The binder covers a largely helical surface of a TerB family tellurite resistance protein. This surface takes in the target's amino terminus and mixes exposed charged side chains with small hydrophobic patches. The binder is a 66-residue minibinder that lays two helices across it. All structures and outcomes here are computed, with no experimental confirmation.

Target sequence: MLNKGLRDEESIRIDNVLKTLRSLDFVPKLLTDDEKFNIENQLKEFGLNIESLTDYQNEELITLLIRCHLDFNQLEQFADFLMEFSKTENYDFENKALTLYQYIHQESKVFSFGINAKIASAKNK

Starting binder: SEELRAEIRELRADLRFYIQMLRLLARDLRRDPGSEEYQGRVHFYRAEVEETKMLIREAKAELAAQ

Backbone model:
Amino acid sequence: MLNKGLRDEESIRIDNVLKTLRSLDFVPKLLTDDEKFNIENQLKEFGLNIESLTDYQNEELITLLIRCHLDFNQLEQFADFLMEFSKTENYDFENKALTLYQYIHQESKVFSFGINAKIASAKNK
Amino acid sequence: SEELRAEIRELRADLRFYIQMLRLLARDLRRDPGSEEYQGRVHFYRAEVEETKMLIREAKAELAAQ
């Protein structure tokens, strides 16, 4: 890796984007245009918008996030965002979140009660 | 070897993605040319492009040596 310092700075920026996405209060109603705009502004930091997030296959989304150099904790936070976003009336991202949690469980080689609980929760939705 | 060919295909897909991100950032910089955030992101993706090109060259050389 030629530019470790640049990747460290990008990781901090990704953390801030994920914190913003996770701070959103999702309720069981339709998103307003302002809420969509805010979500789209954050998703574009990953080369995404709501349409492409919906249209990607589960494995394609994982590949894209890895290209952005999300570590396992950041992948989990993105999956957490997907679970919260799925509370809204017209979006269903629980299966993508489940796939991310399963990927983390399998690829990190680390047992985690937190990840296993999230996998169980995602399957019940 | 098929493993090296698969690696080269993945690296080319990575390269395509990094170049796409640079194109999107170029649009953002036209709107806000003094943005240190967008400038930092450009430096990041340029470095990723150069590293990916280097990895492709190395994988091709290894494949040719087999």

At the start, the binder's first helix runs past target Leu64, Arg67 and Cys68 toward Lys44. Its second helix meets target Glu45, His69 and the stretch from Met1 to Arg13. Each variant is made from, and compared with, the incumbent, meaning the best design so far.

## Two aromatic positions

Tyr18Phe/Phe44His is predicted to perform worse against the target than the incumbent. Binder Tyr18 hydrogen-bonds to the backbone of target Arg67, while binder Phe44 rests against target Leu6, Arg7, Glu10 and His69. The variant cannot be placed reliably, so the cost could lie in the missing hydroxyl, the smaller and more polar histidine ring, or both.

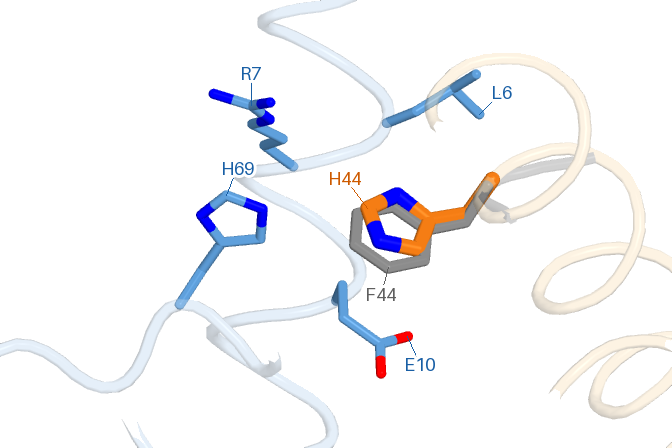
Phe44His laid onto the incumbent's pose, with the old side chain gray, the new one orange, and target Leu6, Arg7, Glu10 and His69 blue. In every panel, a dashed line is a polar contact in that particular model; a bond that most other predictions lack is treated as absent in the text.

## Charges on the first helix

The computed effect of Arg16Glu/Asp28Ser on binding is about nil, and the incumbent stays. Binder position 16 has no lasting contact with either charge. Serine gives up binder Asp28's salt bridge to target Lys44, which suggests that this bridge contributes little.

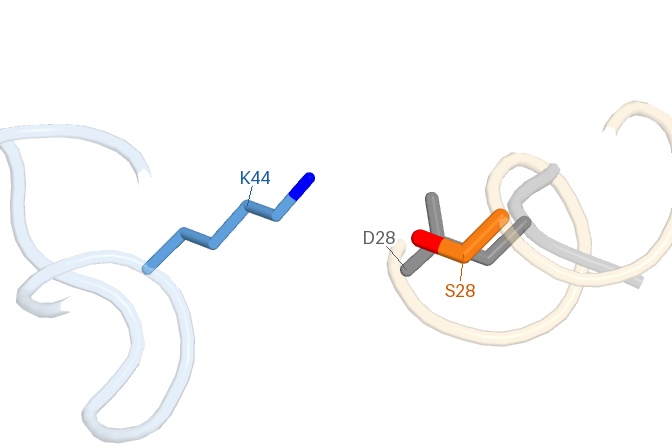
Asp28Ser beside target Lys44.

## Charges on the second helix

In silico, Arg41His/Glu48Pro looks like a downgrade. Binder Arg41 forms salt bridges with target Glu10 and Glu45, and binder Glu48 pairs with target Arg7 and hydrogen-bonds to His69. No dependable pose emerges for the variant. Losing either charge could matter, and proline may also distort the helix.

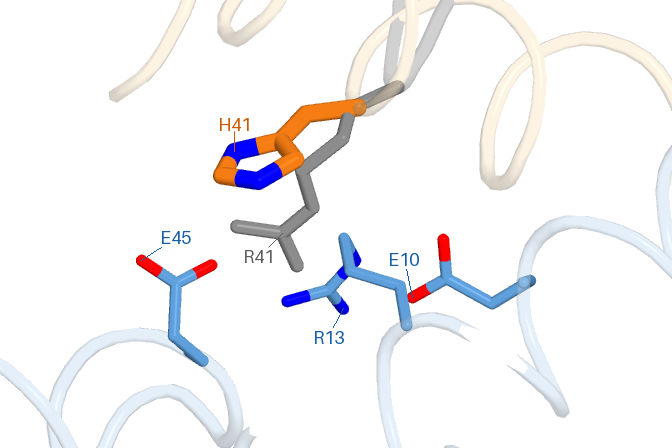
Arg41His laid onto the incumbent's pose, with target Glu10, Arg13 and Glu45.

## Positions 28 and 44

Asp28Leu/Phe44Trp has a lower predicted affinity than the incumbent. Its placement is uncertain, but leucine cannot keep the salt bridge to target Lys44. Since serine shed that bridge at no apparent cost, tryptophan fitting poorly among target Leu6, Arg7, Glu10 and His69 is a plausible, untested explanation.

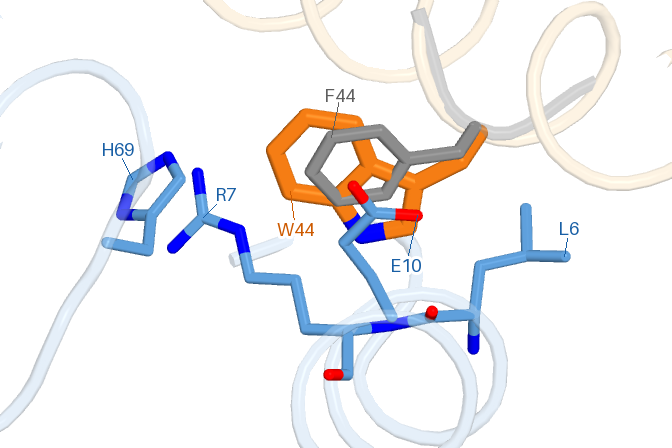
Phe44Trp laid onto the incumbent's pose, with target Leu6, Arg7, Glu10 and His69.

## Position 25

For Leu25Trp, modelled binding is far stronger than the incumbent's. Leucine at this first-helix position has no consistent contact, whereas tryptophan lies against target Lys44 and Glu45. Both are charged at their tips but have hydrocarbon stems, which a broad indole ring can probably cover where leucine falls short. Binder Leu24 also comes to rest on target Lys44, while binder Arg41 loses a hydrogen bond to the backbone of target Glu45. Trp25 is carried forward.

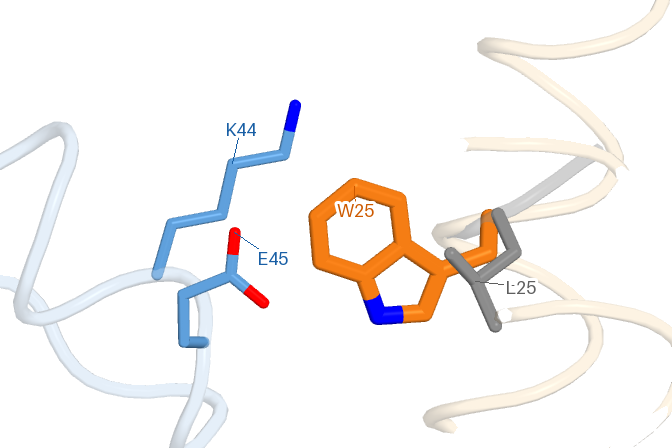
Leu25Trp with target Lys44 and Glu45.

## Positions 18 and 28

Tyr18Ile/Asp28Trp is expected to be highly detrimental to binding. Isoleucine loses the tyrosine's hydrogen bond and packing with target Arg67, and tryptophan replaces the salt bridge to target Lys44 with a packing contact. Binder Leu24, His43 and Glu48 also stop packing against target Lys44, Leu6 and His69, respectively, suggesting a disturbance across both helices.

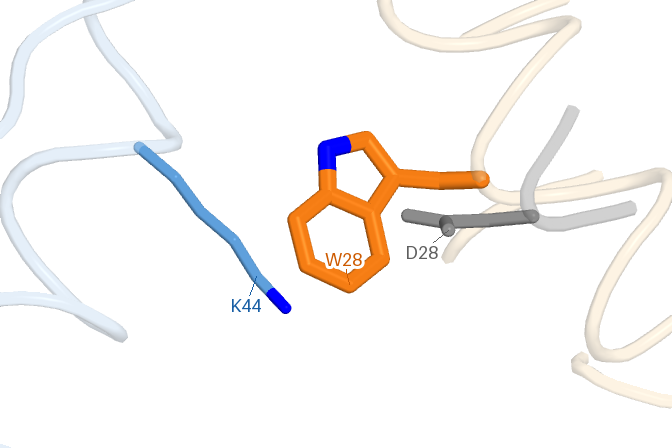
Asp28Trp beside target Lys44.

## Neighbouring rings

Phe17Asp/Tyr18Gln is predicted to fare far worse than the incumbent. Binder Phe17 sits against target Leu64, Arg67 and Cys68, and binder Tyr18 also holds that arginine. The variant yields no trustworthy pose. Small polar side chains probably cover this partly hydrophobic patch badly, though neither change is tested alone.

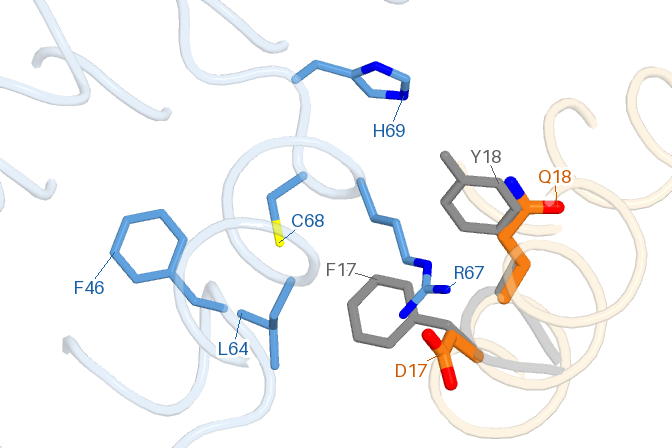
Phe17Asp/Tyr18Gln laid onto the incumbent's pose, with target Phe46, Leu64, Arg67, Cys68 and His69.

## Lysine at position 45

The calculated effect of Tyr45Lys on binding is unfavorable. The tyrosine, on the binder's second helix, only grazes target Glu10 and Glu45, and lysine finds no stable partner. The cost may be indirect: although some contacts appear elsewhere, binder Arg41 loses its salt bridge to target Glu10, and binder Leu24 leaves target Lys44.

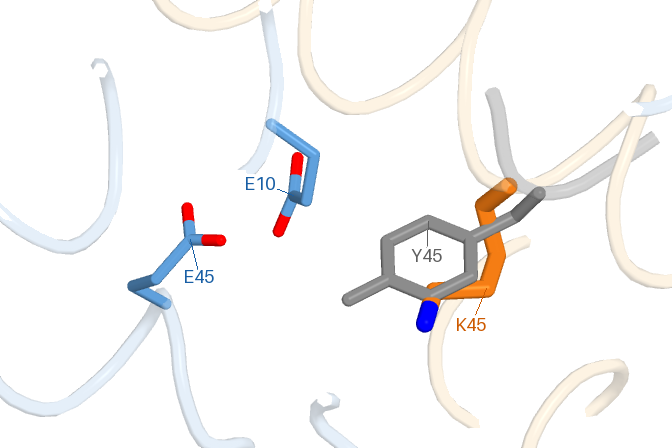
Tyr45Lys with target Glu10 and Glu45.

## Positions 13 and 24

Checked computationally, Ala13Gly/Leu24Met looks like an upgrade. Binder position 13 just brushes target Arg67 either way, and methionine lies against target Lys44 as leucine does. Binder Glu51 gains a hydrogen bond to the backbone of target Leu2, but the local contacts do not explain the result. Both changes are carried forward.

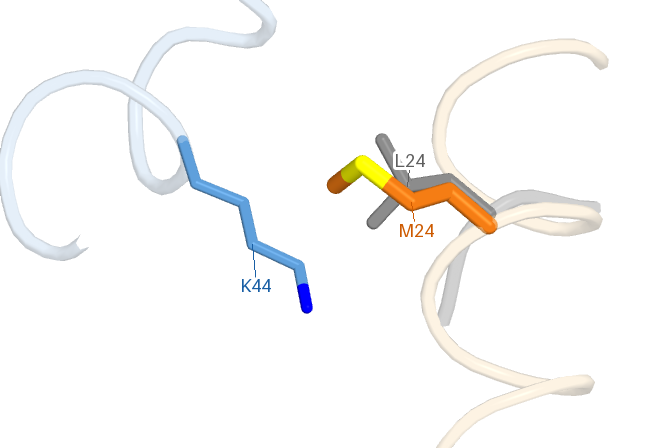
Leu24Met beside target Lys44.

## Positions 45 and 53

The predicted affinity of Tyr45Phe/Lys53Arg is about the same as the incumbent's. Phenylalanine drops the tyrosine's faint contact with target Glu10 and Glu45, and binder position 53 has no persistent contact before or after. Neither change is kept.

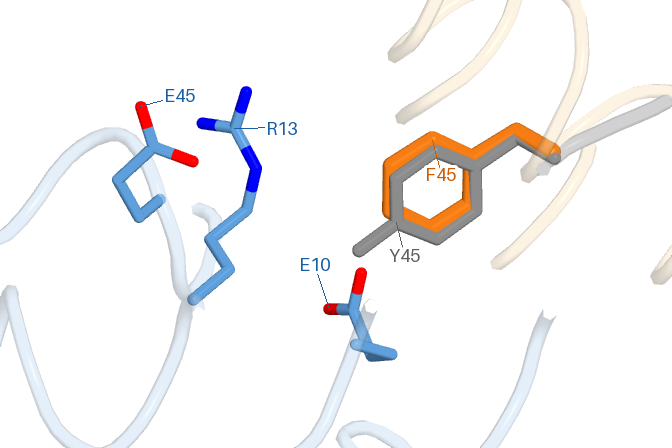
Tyr45Phe with target Glu10, Arg13 and Glu45.

## Phenylalanine alone at position 45

Tyr45Phe by itself is expected to be neutral for binding and is not kept. The same faint contact disappears, so the hydroxyl seems dispensable. Lysine's poorer showing here may therefore reflect its charge or its lack of a ring.

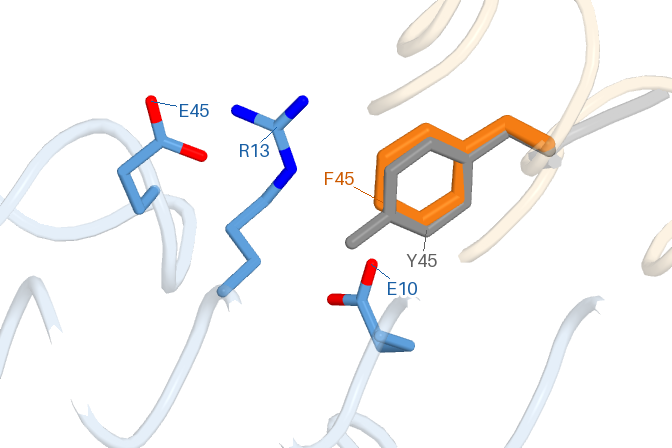
The single change Tyr45Phe, with target Glu10, Arg13 and Glu45.

## Positions 14 and 41

Asp14Glu/Arg41Tyr performs far worse than the incumbent in the prediction. Binder Asp14 pairs with target Arg67, while binder Arg41 pairs with target Glu45 and lies along Arg13 despite their like charges. The variant has no reliable pose. Glutamate keeps its predecessor's charge, making tyrosine the more drastic change, but either could be responsible.

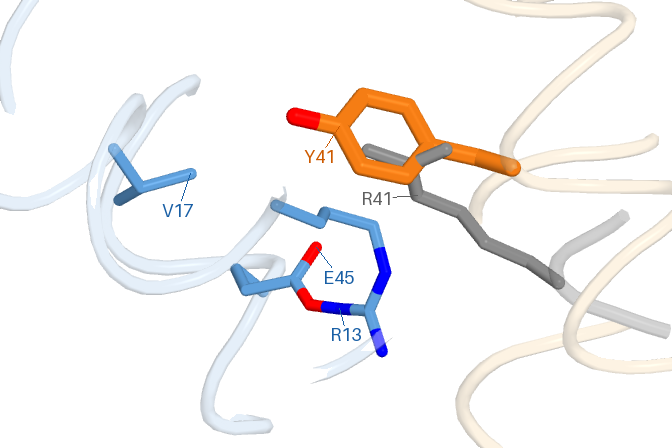
Arg41Tyr laid onto the incumbent's pose, with target Arg13, Val17 and Glu45.

## Positions 41 and 43

The modelled effect of Arg41Ala/His43Met on binding is strongly unfavorable. Alanine scarcely reaches target Arg13 and loses the salt bridge to target Glu45, whereas methionine preserves histidine's contact with target Leu6. This points to the loss of the long arginine side chain, without isolating it.

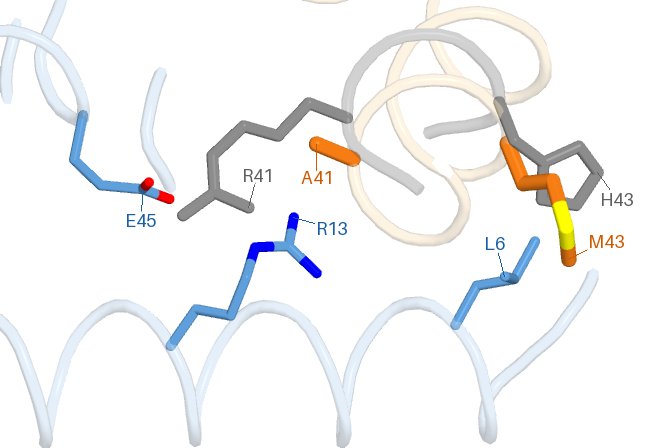
Arg41Ala/His43Met with target Leu6, Arg13 and Glu45.

## Positions 14 and 37

In silico, Asp14Ala/Glu37His looks like an improvement. Alanine trades the salt bridge with target Arg67 for simple packing. On the second helix, binder Glu37 holds a negative charge near target Glu45, and histidine hydrogen-bonds to that residue instead. Relieving the repulsion plausibly helps, even though binder Arg41 loses its own bridge to target Glu45, but alanine may contribute too. Both changes are carried forward.

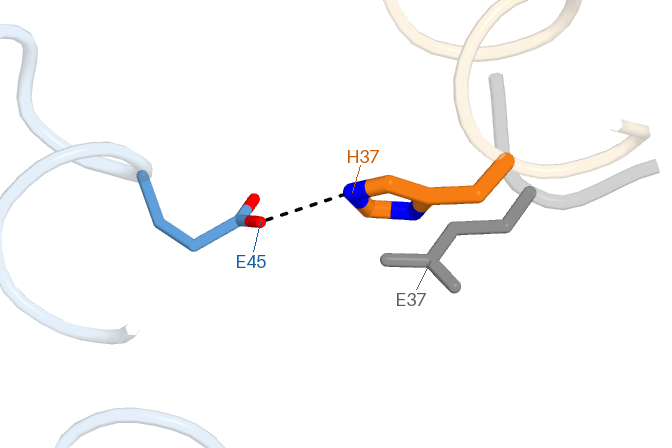
Glu37His beside target Glu45.

## Positions 9 and 40

Arg9Glu/Gly40Arg has roughly the incumbent's computed affinity and is not adopted. Neither binder position engages the target consistently, before or after, which probably explains why such different side chains are tolerated.

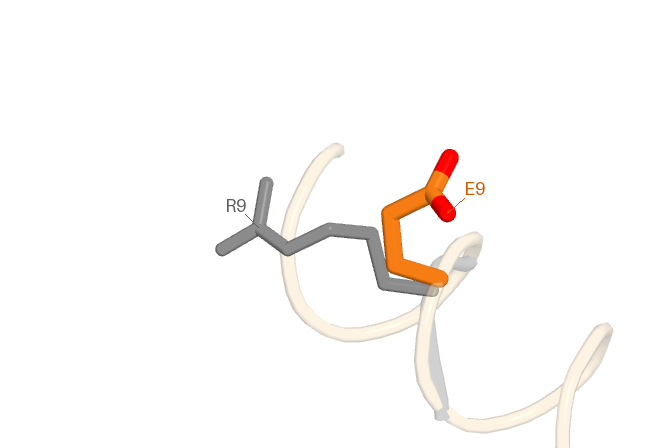
Arg9Glu, with no target residue near enough to draw.

## Positions 17 and 48

For Phe17Leu/Glu48Gly, predicted binding is weaker than the incumbent's. Leucine still touches target Leu64 and Arg67 but misses Cys68. Glycine gives up the salt bridge to target Arg7 and the hydrogen bond to His69. Binder Tyr18 and Phe44 also let go of target Arg67 and Leu6, respectively, and new packing around target Met1 apparently does not compensate.

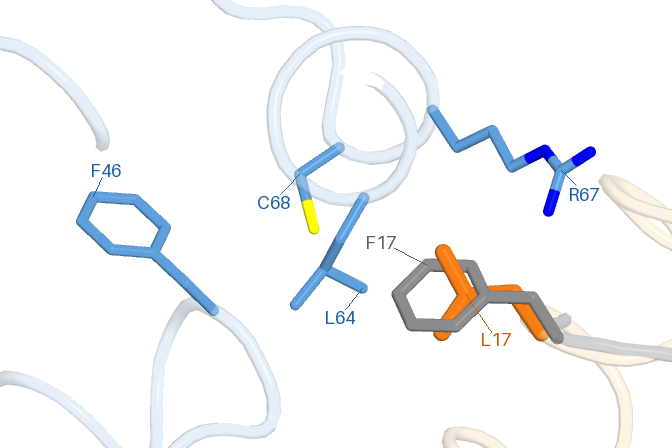
Phe17Leu with target Phe46, Leu64, Arg67 and Cys68.

## The resulting design

The best design overall carries Ala13Gly/Asp14Ala/Leu24Met/Leu25Trp/Glu37His. It is predicted to bind far better than the start, with a confidently modelled interface.

Final binder: SEELRAEIRELRGALRFYIQMLRMWARDLRRDPGSEHYQGRVHFYRAEVEETKMLIREAKAELAAQ

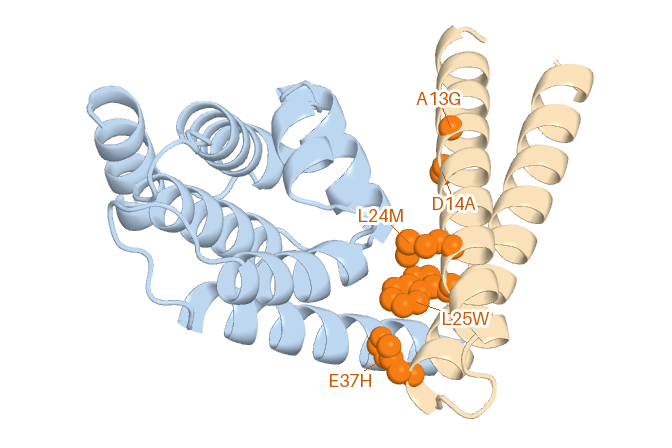
The whole final complex, with the target pale blue, the binder pale orange, and side chains that differ from the start as orange spheres.

## What the predictions favor

On the binder's first helix, the clearest preference is tryptophan at position 25, covering target Lys44 and Glu45. The predictions also favor keeping binder Phe17 on the patch around target Leu64, and binder Tyr18 within hydrogen-bonding reach of the target Arg67 backbone.

On the second helix, they favor a long, positive Arg41 near target Glu10 and Arg13, a phenyl ring at position 44 between target Leu6 and His69, and an acidic Glu48 facing target Arg7. Beside target Glu45, a hydrogen-bonding partner such as binder His37 appears preferable to another acid. Apart from Trp25, all these preferences come from paired changes, as does the support for binder Gly13, Ala14 and Met24.

Binder positions 9, 16, 40 and 53 tolerate the changes tried, and the Asp28 salt bridge seems optional. The predictions argue against lysine at binder position 45 and, less directly, against replacing the rings at 17, 18 and 44, putting bulky hydrophobic residues at 28, removing Arg41, or placing proline or glycine at 48.